Student: The target is a peptidase M14 domain-containing protein from Soboliphyme baturini.

Its sequence is: MNRNFPCRFPQFCGGPLQPEVDAVIRWSRSVPFVLSANFHGGSTVANYPFDDTSTGIAQLQPTPDDALFRKLAHTYARAHKDMWISGYRCDVYPNGDMFYNGIVNGASWYTLSGGLQDWSYLNTNDFHLTIEMNCFKYPYASMLHRYWNEHKYSLLLFLDQVKI

The starting design is a 74-residue minibinder: MYVMLIFEFEDDDPPPPPEVEVEVDDGGRSIRITVYRNEGRYRVFIFISSDDDDIDDLEPLLSRAFSLVLALLS

The predicted pose of the binder on its target:
Amino acid sequence: MNRNFPCRFPQFCGGPLQPEVDAVIRWSRSVPFVLSANFHGGSTVANYPFDDTSTGIAQLQPTPDDALFRKLAHTYARAHKDMWISGYRCDVYPNGDMFYNGIVNGASWYTLSGGLQDWSYLNTNDFHLTIEMNCFKYPYASMLHRYWNEHKYSLLLFLDQVKI
Amino acid sequence: MYVMLIFEFEDDDPPPPPEVEVEVDDGGRSIRITVYRNEGRYRVFIFISSDDDDIDDLEPLLSRAFSLVLALLS
């Protein structure tokens, strides 16, 4: 799904749309989503756009709505048991991922072009985050109750941000 | 209010279910679940809609959504 969405720097993204990417684009054009998130494993952090850089070299890339994205990401991370704690992730020290307060600008972590959260910001009014749920890189559905228990308050408080 | 949540899971030991769409309504709110399967992985899309912006009682709806996902992937 990642690297296939249209993006700001076409030399780094695109190609024929995968069925899932095409579906998300169609849904996002027909439904006025206000908040969304996609969930991955492999770390513990709330990631916010932008994900790409014009050079392909990692460096901070804020959106024009950076304060709002940082608020959304903090809201998620602070409600989690330990995502909000600054430090190295997944017991990989000193060469592992390190996050402060449990949030990260995607492009400052590593570059990714053609991602959903960048596409959502640029093409819709939807505020989209990418959540790294835990250190298990390949989650199984049999662990879903564990993920719900660990993330439910983060999800509820994130969704509460629709109140203006 | 319209919200989209997206999960990716690995296949478990039981044969994975086919691609499915499920919708549940409760008088002003709805959950729709769409499952895409690709080479040993599922992508699960959970669409949540509500007639108002009040998110009181949203926890039971989210809990039902996660229960439905577990049932579909079991």
């Amino acid at each position: 799904m990642n690297r296939n969405f249209p993006c700001r720097f076409p030399q780094f993204c695109g190609g024929p749309l995968q069925p899932e990417v095409d579906a998300v684009i169609r849904w996002s054009r027909s439904v006025p989503f206000v908040l969304s998130a996609n969930f991955h494993g492999g770390s513990t952090v709330a990631n916010y756009p932008f994900d790409d850089t014009s050079t392909g070299i990692a460096q901070l890339q804020p959106t024009p709505d950076d304060a709002l994205f940082r608020k959304l990401a903090h809201t998620y991370a602070r409600a989690h048991k330990d995502m909000w704690i600054s430090g190295y992730r997944c017991d990989v020290y000193p060469n592992g991922d390190m996050f402060y307060n449990g949030i990260v600008n995607g492009a400052s972590w590593y570059t990714l072009s053609g991602g959903l959260q960048d596409w959502s910001y640029l093409n819709t009014n939807d505020f989209h985050l990418t959540i790294e749920m835990n250190c298990f890189k390949y989650p199984y559905a049999s662990m879903l109750h564990r993920y719900w228990n660990e993330h439910k308050y983060s999800l509820l408080l994130f969704l509460d941000q629709v109140k203006i | 209010m319209y919200v989209m949540l997206i999960f990716e899971f690995e296949d478990d030991d039981p044969p994975p279910p086919p691609e499915v769409e499920v919708e549940v309504d409760d008088g002003g709110r709805s959950i729709r679940i769409t499952v895409y399967r690709n080479e040993g992985r599922y992508r699960v899309f959970i669409f949540i809609s509500s007639d108002d912006d009040d998110i009181d009682d949203l926890e039971p709806l989210l809990s039902r959504a996660f229960s439905l996902v577990l049932a579909l992937l079991s």

How does it sit?

Tutor: The binder's first strand forms backbone hydrogen bonds with target Val34, Ala37, Phe39 and Pro139. Its helix lies against target Leu144, Trp148, Leu156 and Leu159, while its third and fourth strands cover target Glu20 and Trp27. All structures and binding effects here are computed estimates that experiments would have to confirm. Each round is compared with the reference, the best design so far.

Student: What is the expected effect of p.Leu5Met + p.Leu62Ala?

Tutor: Binding is expected to diminish greatly. Binder Met5 gains target Leu155 and Leu159, but Ala62 in the binder helix keeps only target Trp148, losing Leu156 and Leu159. The missing hydrophobic bulk may be costly, though neither replacement is isolated.

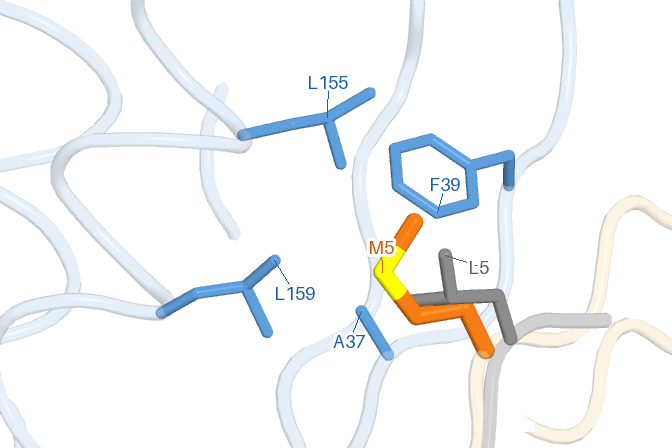
Binder p.Leu5Met beside target Phe39, Leu155 and Leu159, with the old side chain gray, the new one orange and target residues blue. Only one of the repeated predictions is pictured each time, with dashes for its possible hydrogen bonds; the description keeps to bonds found in a majority of the models.

Student: Does p.Val3Leu + p.Leu5Met weaken or strengthen the grip?

Tutor: It weakens the predicted grip. On the binder's first strand, Leu3 adds target Leu35 and Met5 adds target Leu155, while binder Asp12 stops touching target Tyr140. The contacts do not clearly explain the decline.

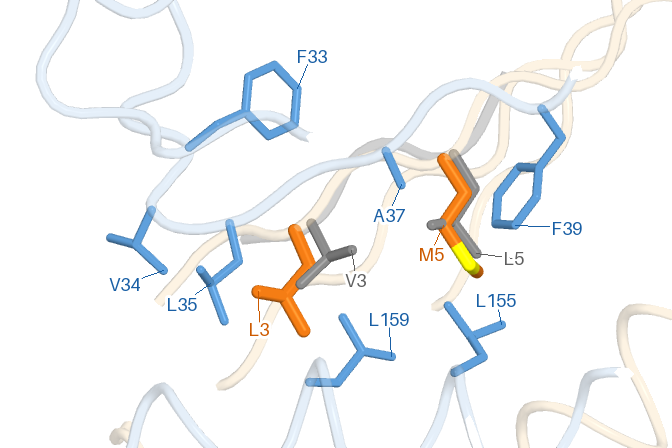
Binder p.Val3Leu + p.Leu5Met near target Leu35, Phe39, Leu155 and Leu159.

Student: Does p.Tyr2Val + p.Glu10Leu + p.Glu59Leu + p.Ser63Met weaken the interaction?

Tutor: Yes, the modelled interaction weakens. The smaller binder Val2 keeps its backbone bond but loses target Pro32, and binder position 59 trades target Leu156 for Trp148. Either could matter; the other replacements keep their partners.

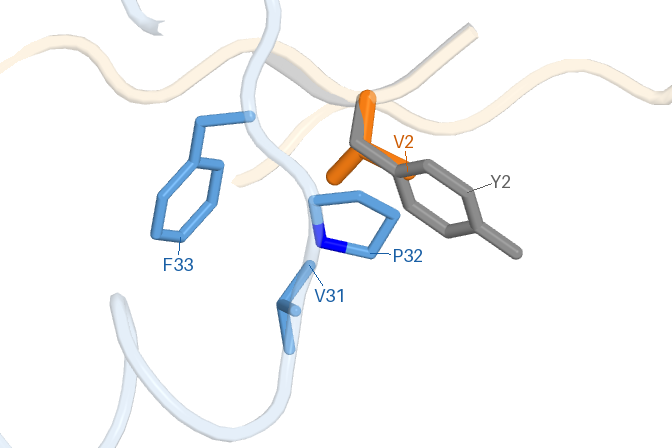
Binder p.Tyr2Val beside target Val31, Pro32 and Phe33.

Student: Is p.Met1Phe + p.Arg43Gln + p.Leu58Met + p.Leu62Ala better, worse or a tie?

Tutor: Worse, by prediction. Binder Phe1 still meets target Val162, but neutral Gln43 cannot keep the salt bridge to target Glu20. In the binder helix, Met58 leaves target Leu159 and Ala62 only grazes the surface. Lost charge pairing and lost packing may both contribute.

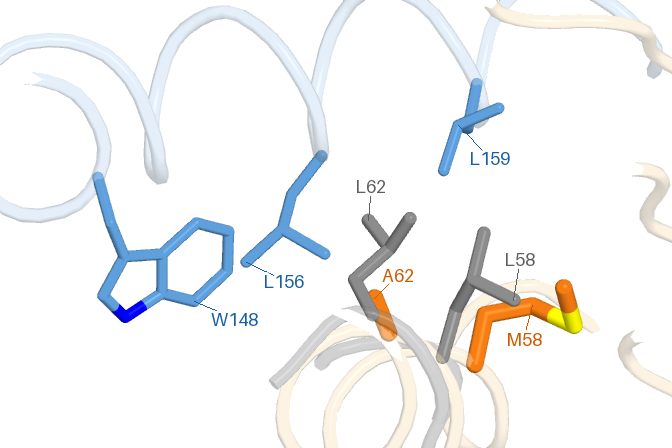
Binder p.Leu58Met + p.Leu62Ala facing target Trp148, Leu156 and Leu159.

Student: What should p.Glu8Leu + p.Ile55Val do to binding?

Tutor: It is expected to diminish binding sharply. Binder Leu8 turns glancing contact into a backbone bond with target Phe39 and packing against His40. Binder Val55 keeps target Asp160 and adds Leu159. These gains leave the result unexplained.

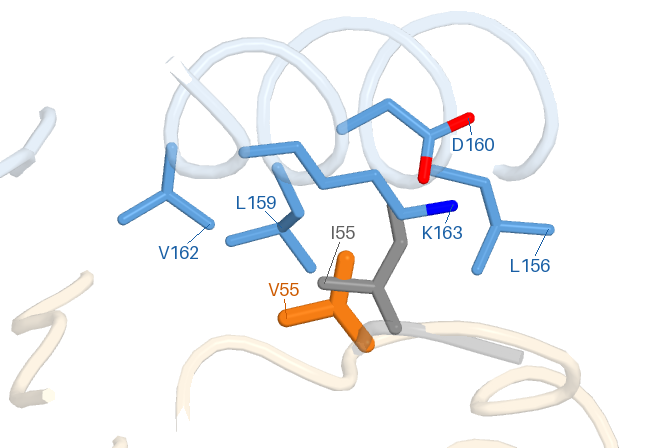
Binder p.Ile55Val near target Leu159, Asp160 and Val162.

Student: Does p.Glu10Leu + p.Ile55Leu loosen or tighten the grip?

Tutor: Neither; the predicted grip is essentially unchanged, and the reference stays. Binder Leu10 lies against target Tyr138 and Tyr140 as glutamate does, keeping the backbone bond to Pro139, so the charge seems dispensable. Binder Leu55 exchanges target Asp160 for Leu159 and Val162.

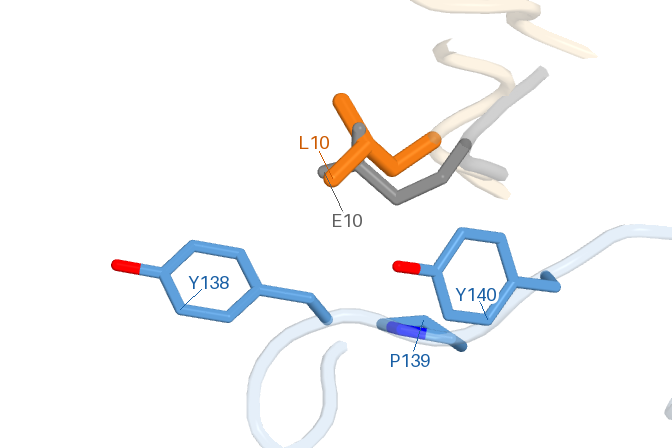
Binder p.Glu10Leu beside target Tyr138, Pro139 and Tyr140.

Student: Does p.Phe7Gln + p.Leu70Phe weaken the interaction?

Tutor: Yes, severely in the prediction. Binder Gln7 still meets target Phe39 and Met133, but a polar amide probably suits those oily neighbours less than a ring. Binder Phe70 reaches target Leu144, His145 and Trp148. The binder also shifts, and its Phe9 loses target Tyr140, Ala141 and Leu144.

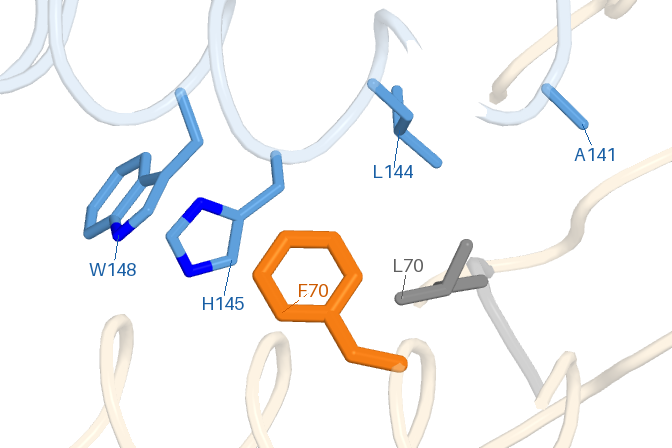
Binder p.Leu70Phe near target Leu144, His145 and Trp148.

Student: Better, worse or tie for p.Met4Val + p.Asp12Ser + p.Tyr36His + p.Phe66Ile?

Tutor: Computed to be worse. Binder Val4 loses its backbone bond to target Ala37, and neighbouring strand bonds go too. Binder Ser12 loses the bond to target Ser142, His36 leaves target Trp27, and Ile66 leaves target Leu155. Frayed strand pairing is one plausible cause.

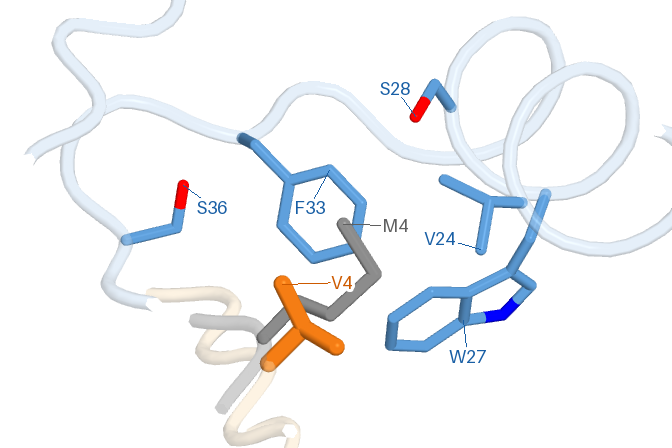
Binder p.Met4Val near target Trp27, Phe33 and Ser36.

Student: What effect is expected from p.Phe7Trp + p.Leu58Asn?

Tutor: Binding is expected to fall steeply. The binder cannot be placed reliably, so its new contacts are unknown. Tryptophan might crowd target Phe39 and Met133, and polar asparagine may be a poor partner for target Leu159.

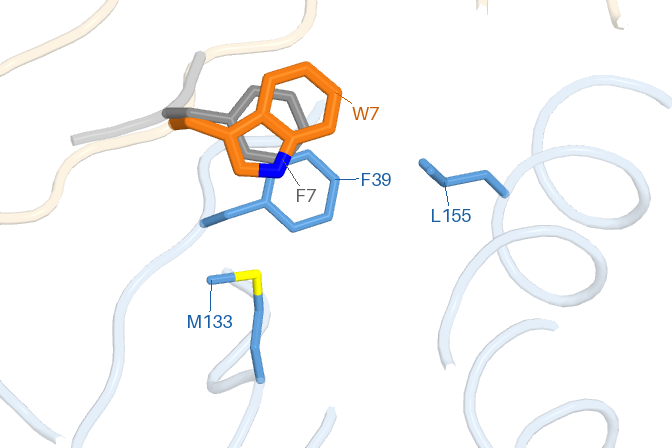
Binder p.Phe7Trp with target Phe39, Met133 and Leu155.

Student: Does p.Phe9Trp + p.Leu58Asp strengthen or weaken the grip?

Tutor: It greatly weakens the predicted grip, again with no trustworthy arrangement. A larger ring may not fit where binder Phe9 sits between target Pro139 and Tyr147, and binder Asp58 would bring a charge against hydrophobic target Leu159.

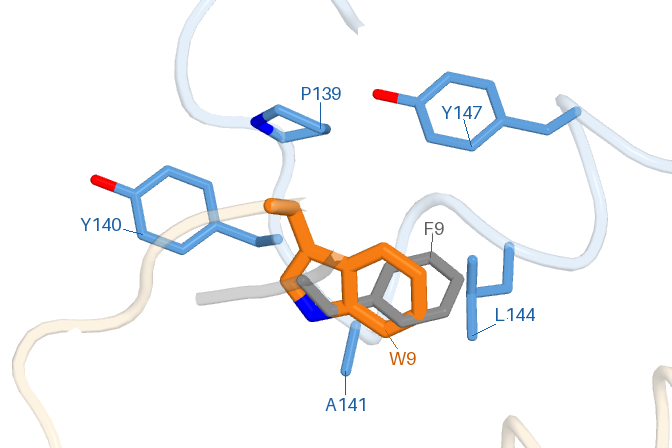
Binder p.Phe9Trp with target Pro139, Leu144 and Tyr147.

Student: Does p.Met4Arg + p.Glu10Leu + p.Ser50Thr + p.Phe66Tyr weaken the interaction?

Tutor: No, the modelled interaction is essentially unaffected. Binder Arg4 adds a salt bridge to target Asp126 and a hydrogen bond to Ser28. Binder Tyr66 bonds to target His145 but loses Leu155. Binder Leu10 keeps its partners, and Thr50 stays off the interface. The new polar bonds may only repay the cost of shedding water. The starting design remains the reference.

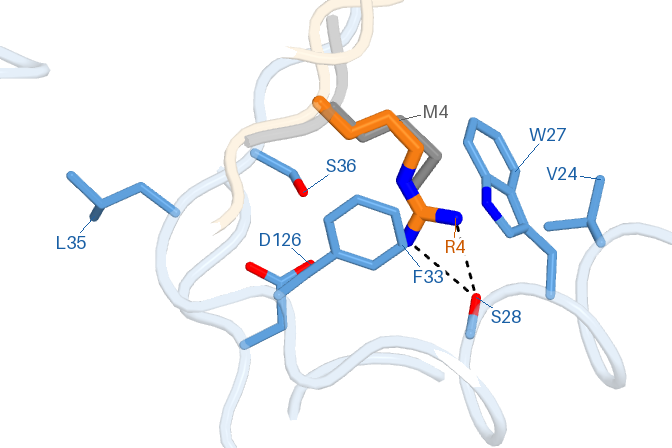
Binder p.Met4Arg near target Trp27, Ser28 and Asp126.

Student: How would you tag p.Leu5Tyr + p.Glu8Phe + p.Phe9Asn + p.Asp53Trp: better, worse or tie?

Tutor: Worse, as modelled. The new aromatics all find target partners, but the binder shifts. Its position 9 leaves the target's Pro139 loop for Asn38 and Phe39, and binder Glu10 loses its backbone bond to that loop. Added packing apparently cannot make up for the displaced strand.

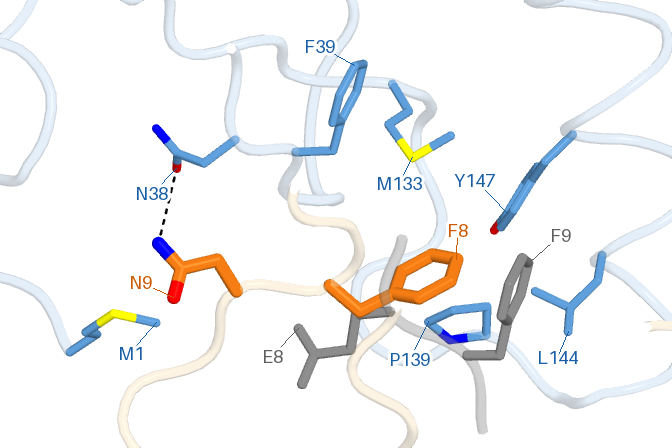
Binder p.Glu8Phe + p.Phe9Asn near target Asn38, Phe39 and Pro139, with the old binder laid onto the new pose.

Student: What is the expected effect of p.Val3Phe + p.Asp26Glu?

Tutor: It is expected to enhance binding, and both replacements enter the new reference. Where binder Val3 meets only target Leu159, Phe3 also spans Val34, Leu35 and Val162. The ring plausibly fills a hydrophobic space between the target's strand and helix. Binder Glu26 makes no lasting target contact, so Phe3 is the likelier contributor, though it is not tested alone.

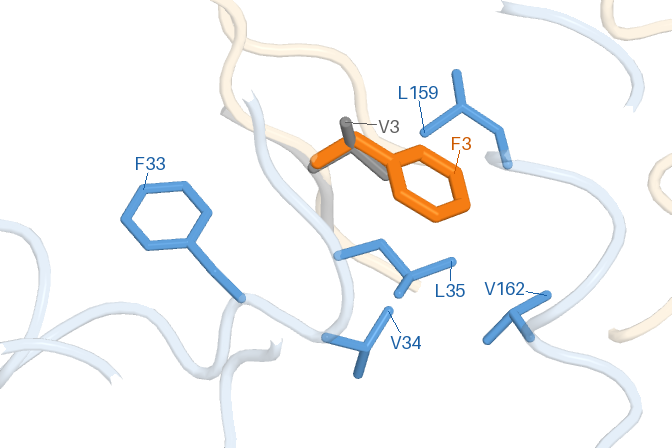
Binder p.Val3Phe among target Val34, Leu35, Leu159 and Val162.

Student: Does p.Phe9Trp + p.Arg32Met + p.Phe47Met + p.Leu62Phe weaken or strengthen the grip?

Tutor: The computed grip is much weaker. Binder Met47 adds target Val31, Phe62 adds target Leu155, and Met32 sits clear of the target. Binder Trp9, however, retains only target Pro139, and binder Glu10 loses its backbone bond there. Tryptophan may be unsettling this end of the strand.

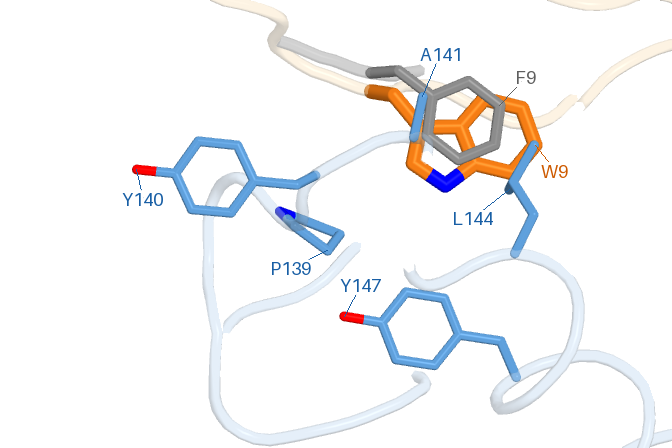
Binder p.Phe9Trp beside target Pro139, Tyr140 and Ala141.

Student: Does p.Phe3Pro + p.Phe9Leu + p.Leu58Tyr + p.Phe66Ile weaken the interaction?

Tutor: Yes, drastically by prediction, and no dependable placement emerges. Proline lacks a backbone amide hydrogen and could distort the binder's first strand, but every replacement here alters a packing residue, so the cause is uncertain.

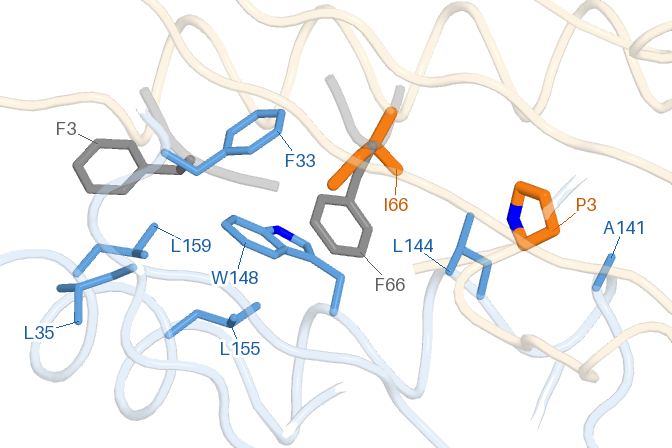
Binder p.Phe3Pro + p.Phe66Ile near target Leu35, Trp148 and Leu159, with the variant laid onto the reference pose.

Student: Is p.Tyr2Ile + p.Arg43Gly better, worse or a tie?

Tutor: Predicted to be far worse. Binder Ile2 keeps tyrosine's partners, whereas binder Gly43 loses target Met1 and the salt bridge to Glu20. That loss is the more visible suspect, and flexible glycine may also destabilize the binder's fourth strand.

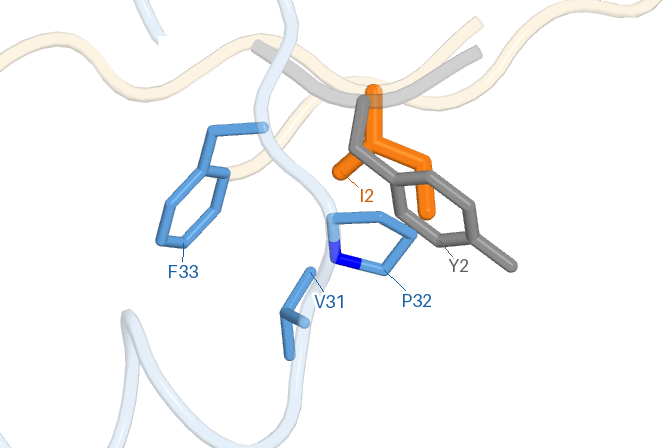
Binder p.Tyr2Ile beside target Val31, Pro32 and Phe33.

Student: What should p.Glu10Val + p.Tyr36Lys + p.Tyr42Trp + p.Phe47Tyr do to binding?

Tutor: It is expected to have essentially no effect, so the reference stays. Binder Trp42 settles against target Ala141 and Leu144, and binder Tyr47 adds target Val31. Meanwhile binder Val10 loses target Tyr140, and Lys36 leaves the interface. Gains and losses may cancel.

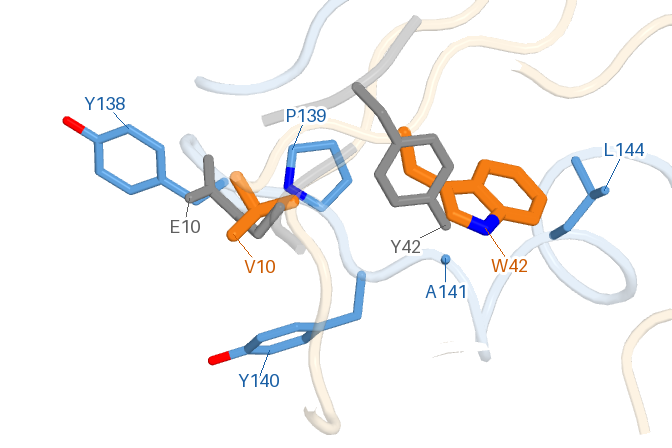
Binder p.Glu10Val + p.Tyr42Trp near target Tyr138, Tyr140, Ala141 and Leu144.

Student: Does p.Phe9Leu + p.Tyr42Val + p.Phe47Glu + p.Phe66Tyr loosen or tighten the grip?

Tutor: It tightens the predicted grip, and this becomes the reference. Binder Glu47 keeps target Trp27 and Phe33, adds Val31, and hydrogen-bonds to Trp27, whose ring NH can donate to a carboxylate. Binder Tyr66 trades target Leu155 for His145. Binder Leu9 keeps just target Pro139 and Ala141, while binder Val42 stays marginal. The new bond may help, but no single replacement can take the credit.

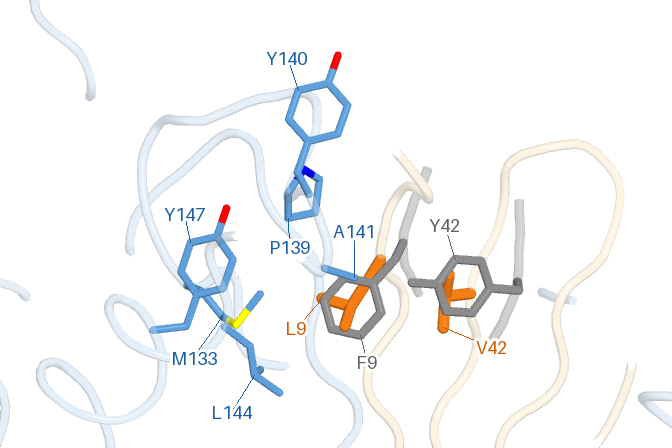
Binder p.Phe9Leu + p.Tyr42Val near target Pro139, Ala141 and Leu144.

Student: Which design is best overall?

Tutor: The one carrying p.Val3Phe + p.Phe9Leu + p.Asp26Glu + p.Tyr42Val + p.Phe47Glu + p.Phe66Tyr. It is predicted to bind far better than the start, with a confidently modelled interface.

Its sequence is: MYFMLIFELEDDDPPPPPEVEVEVDEGGRSIRITVYRNEGRVRVFIEISSDDDDIDDLEPLLSRAYSLVLALLS

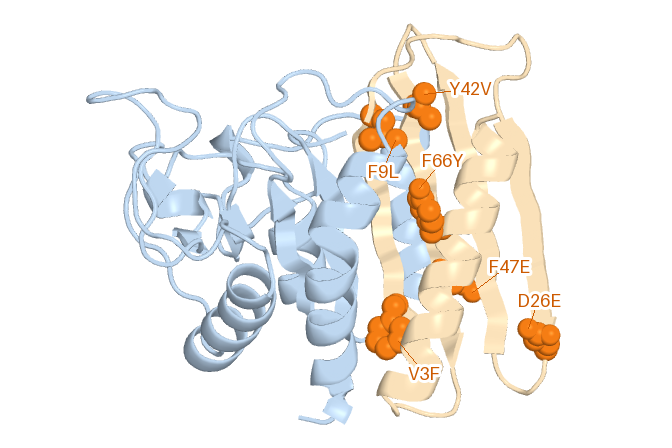
The whole final complex, with the target pale blue, the binder pale orange and side chains that differ from the start as orange spheres.

Student: What does this target want from a binder?

Tutor: The predictions favor a first strand whose backbone bonds run from target Val34 to Phe39 and on to the Pro139 loop, flanked by hydrophobic side chains. On the binder, that means phenylalanine at 3 and 7, and leucine or phenylalanine at 9. In the helix they favor leucines at 58 and 62 against target Leu159, and an aromatic at 66 against target Trp148. On the fourth strand they favor binder Arg43 paired with target Glu20, and accommodate binder Glu47 beside target Trp27. Binder position 10 seems to tolerate losing its charge.

They disfavor designs with proline at binder position 3, glutamine or tryptophan at 7, tryptophan at 9, a polar residue at 58, alanine at 62, or no arginine at 43. These are inferences, since the replacements come in groups. Extra contacts alone do not ensure better predicted binding, especially when the first strand loses its backbone pairing.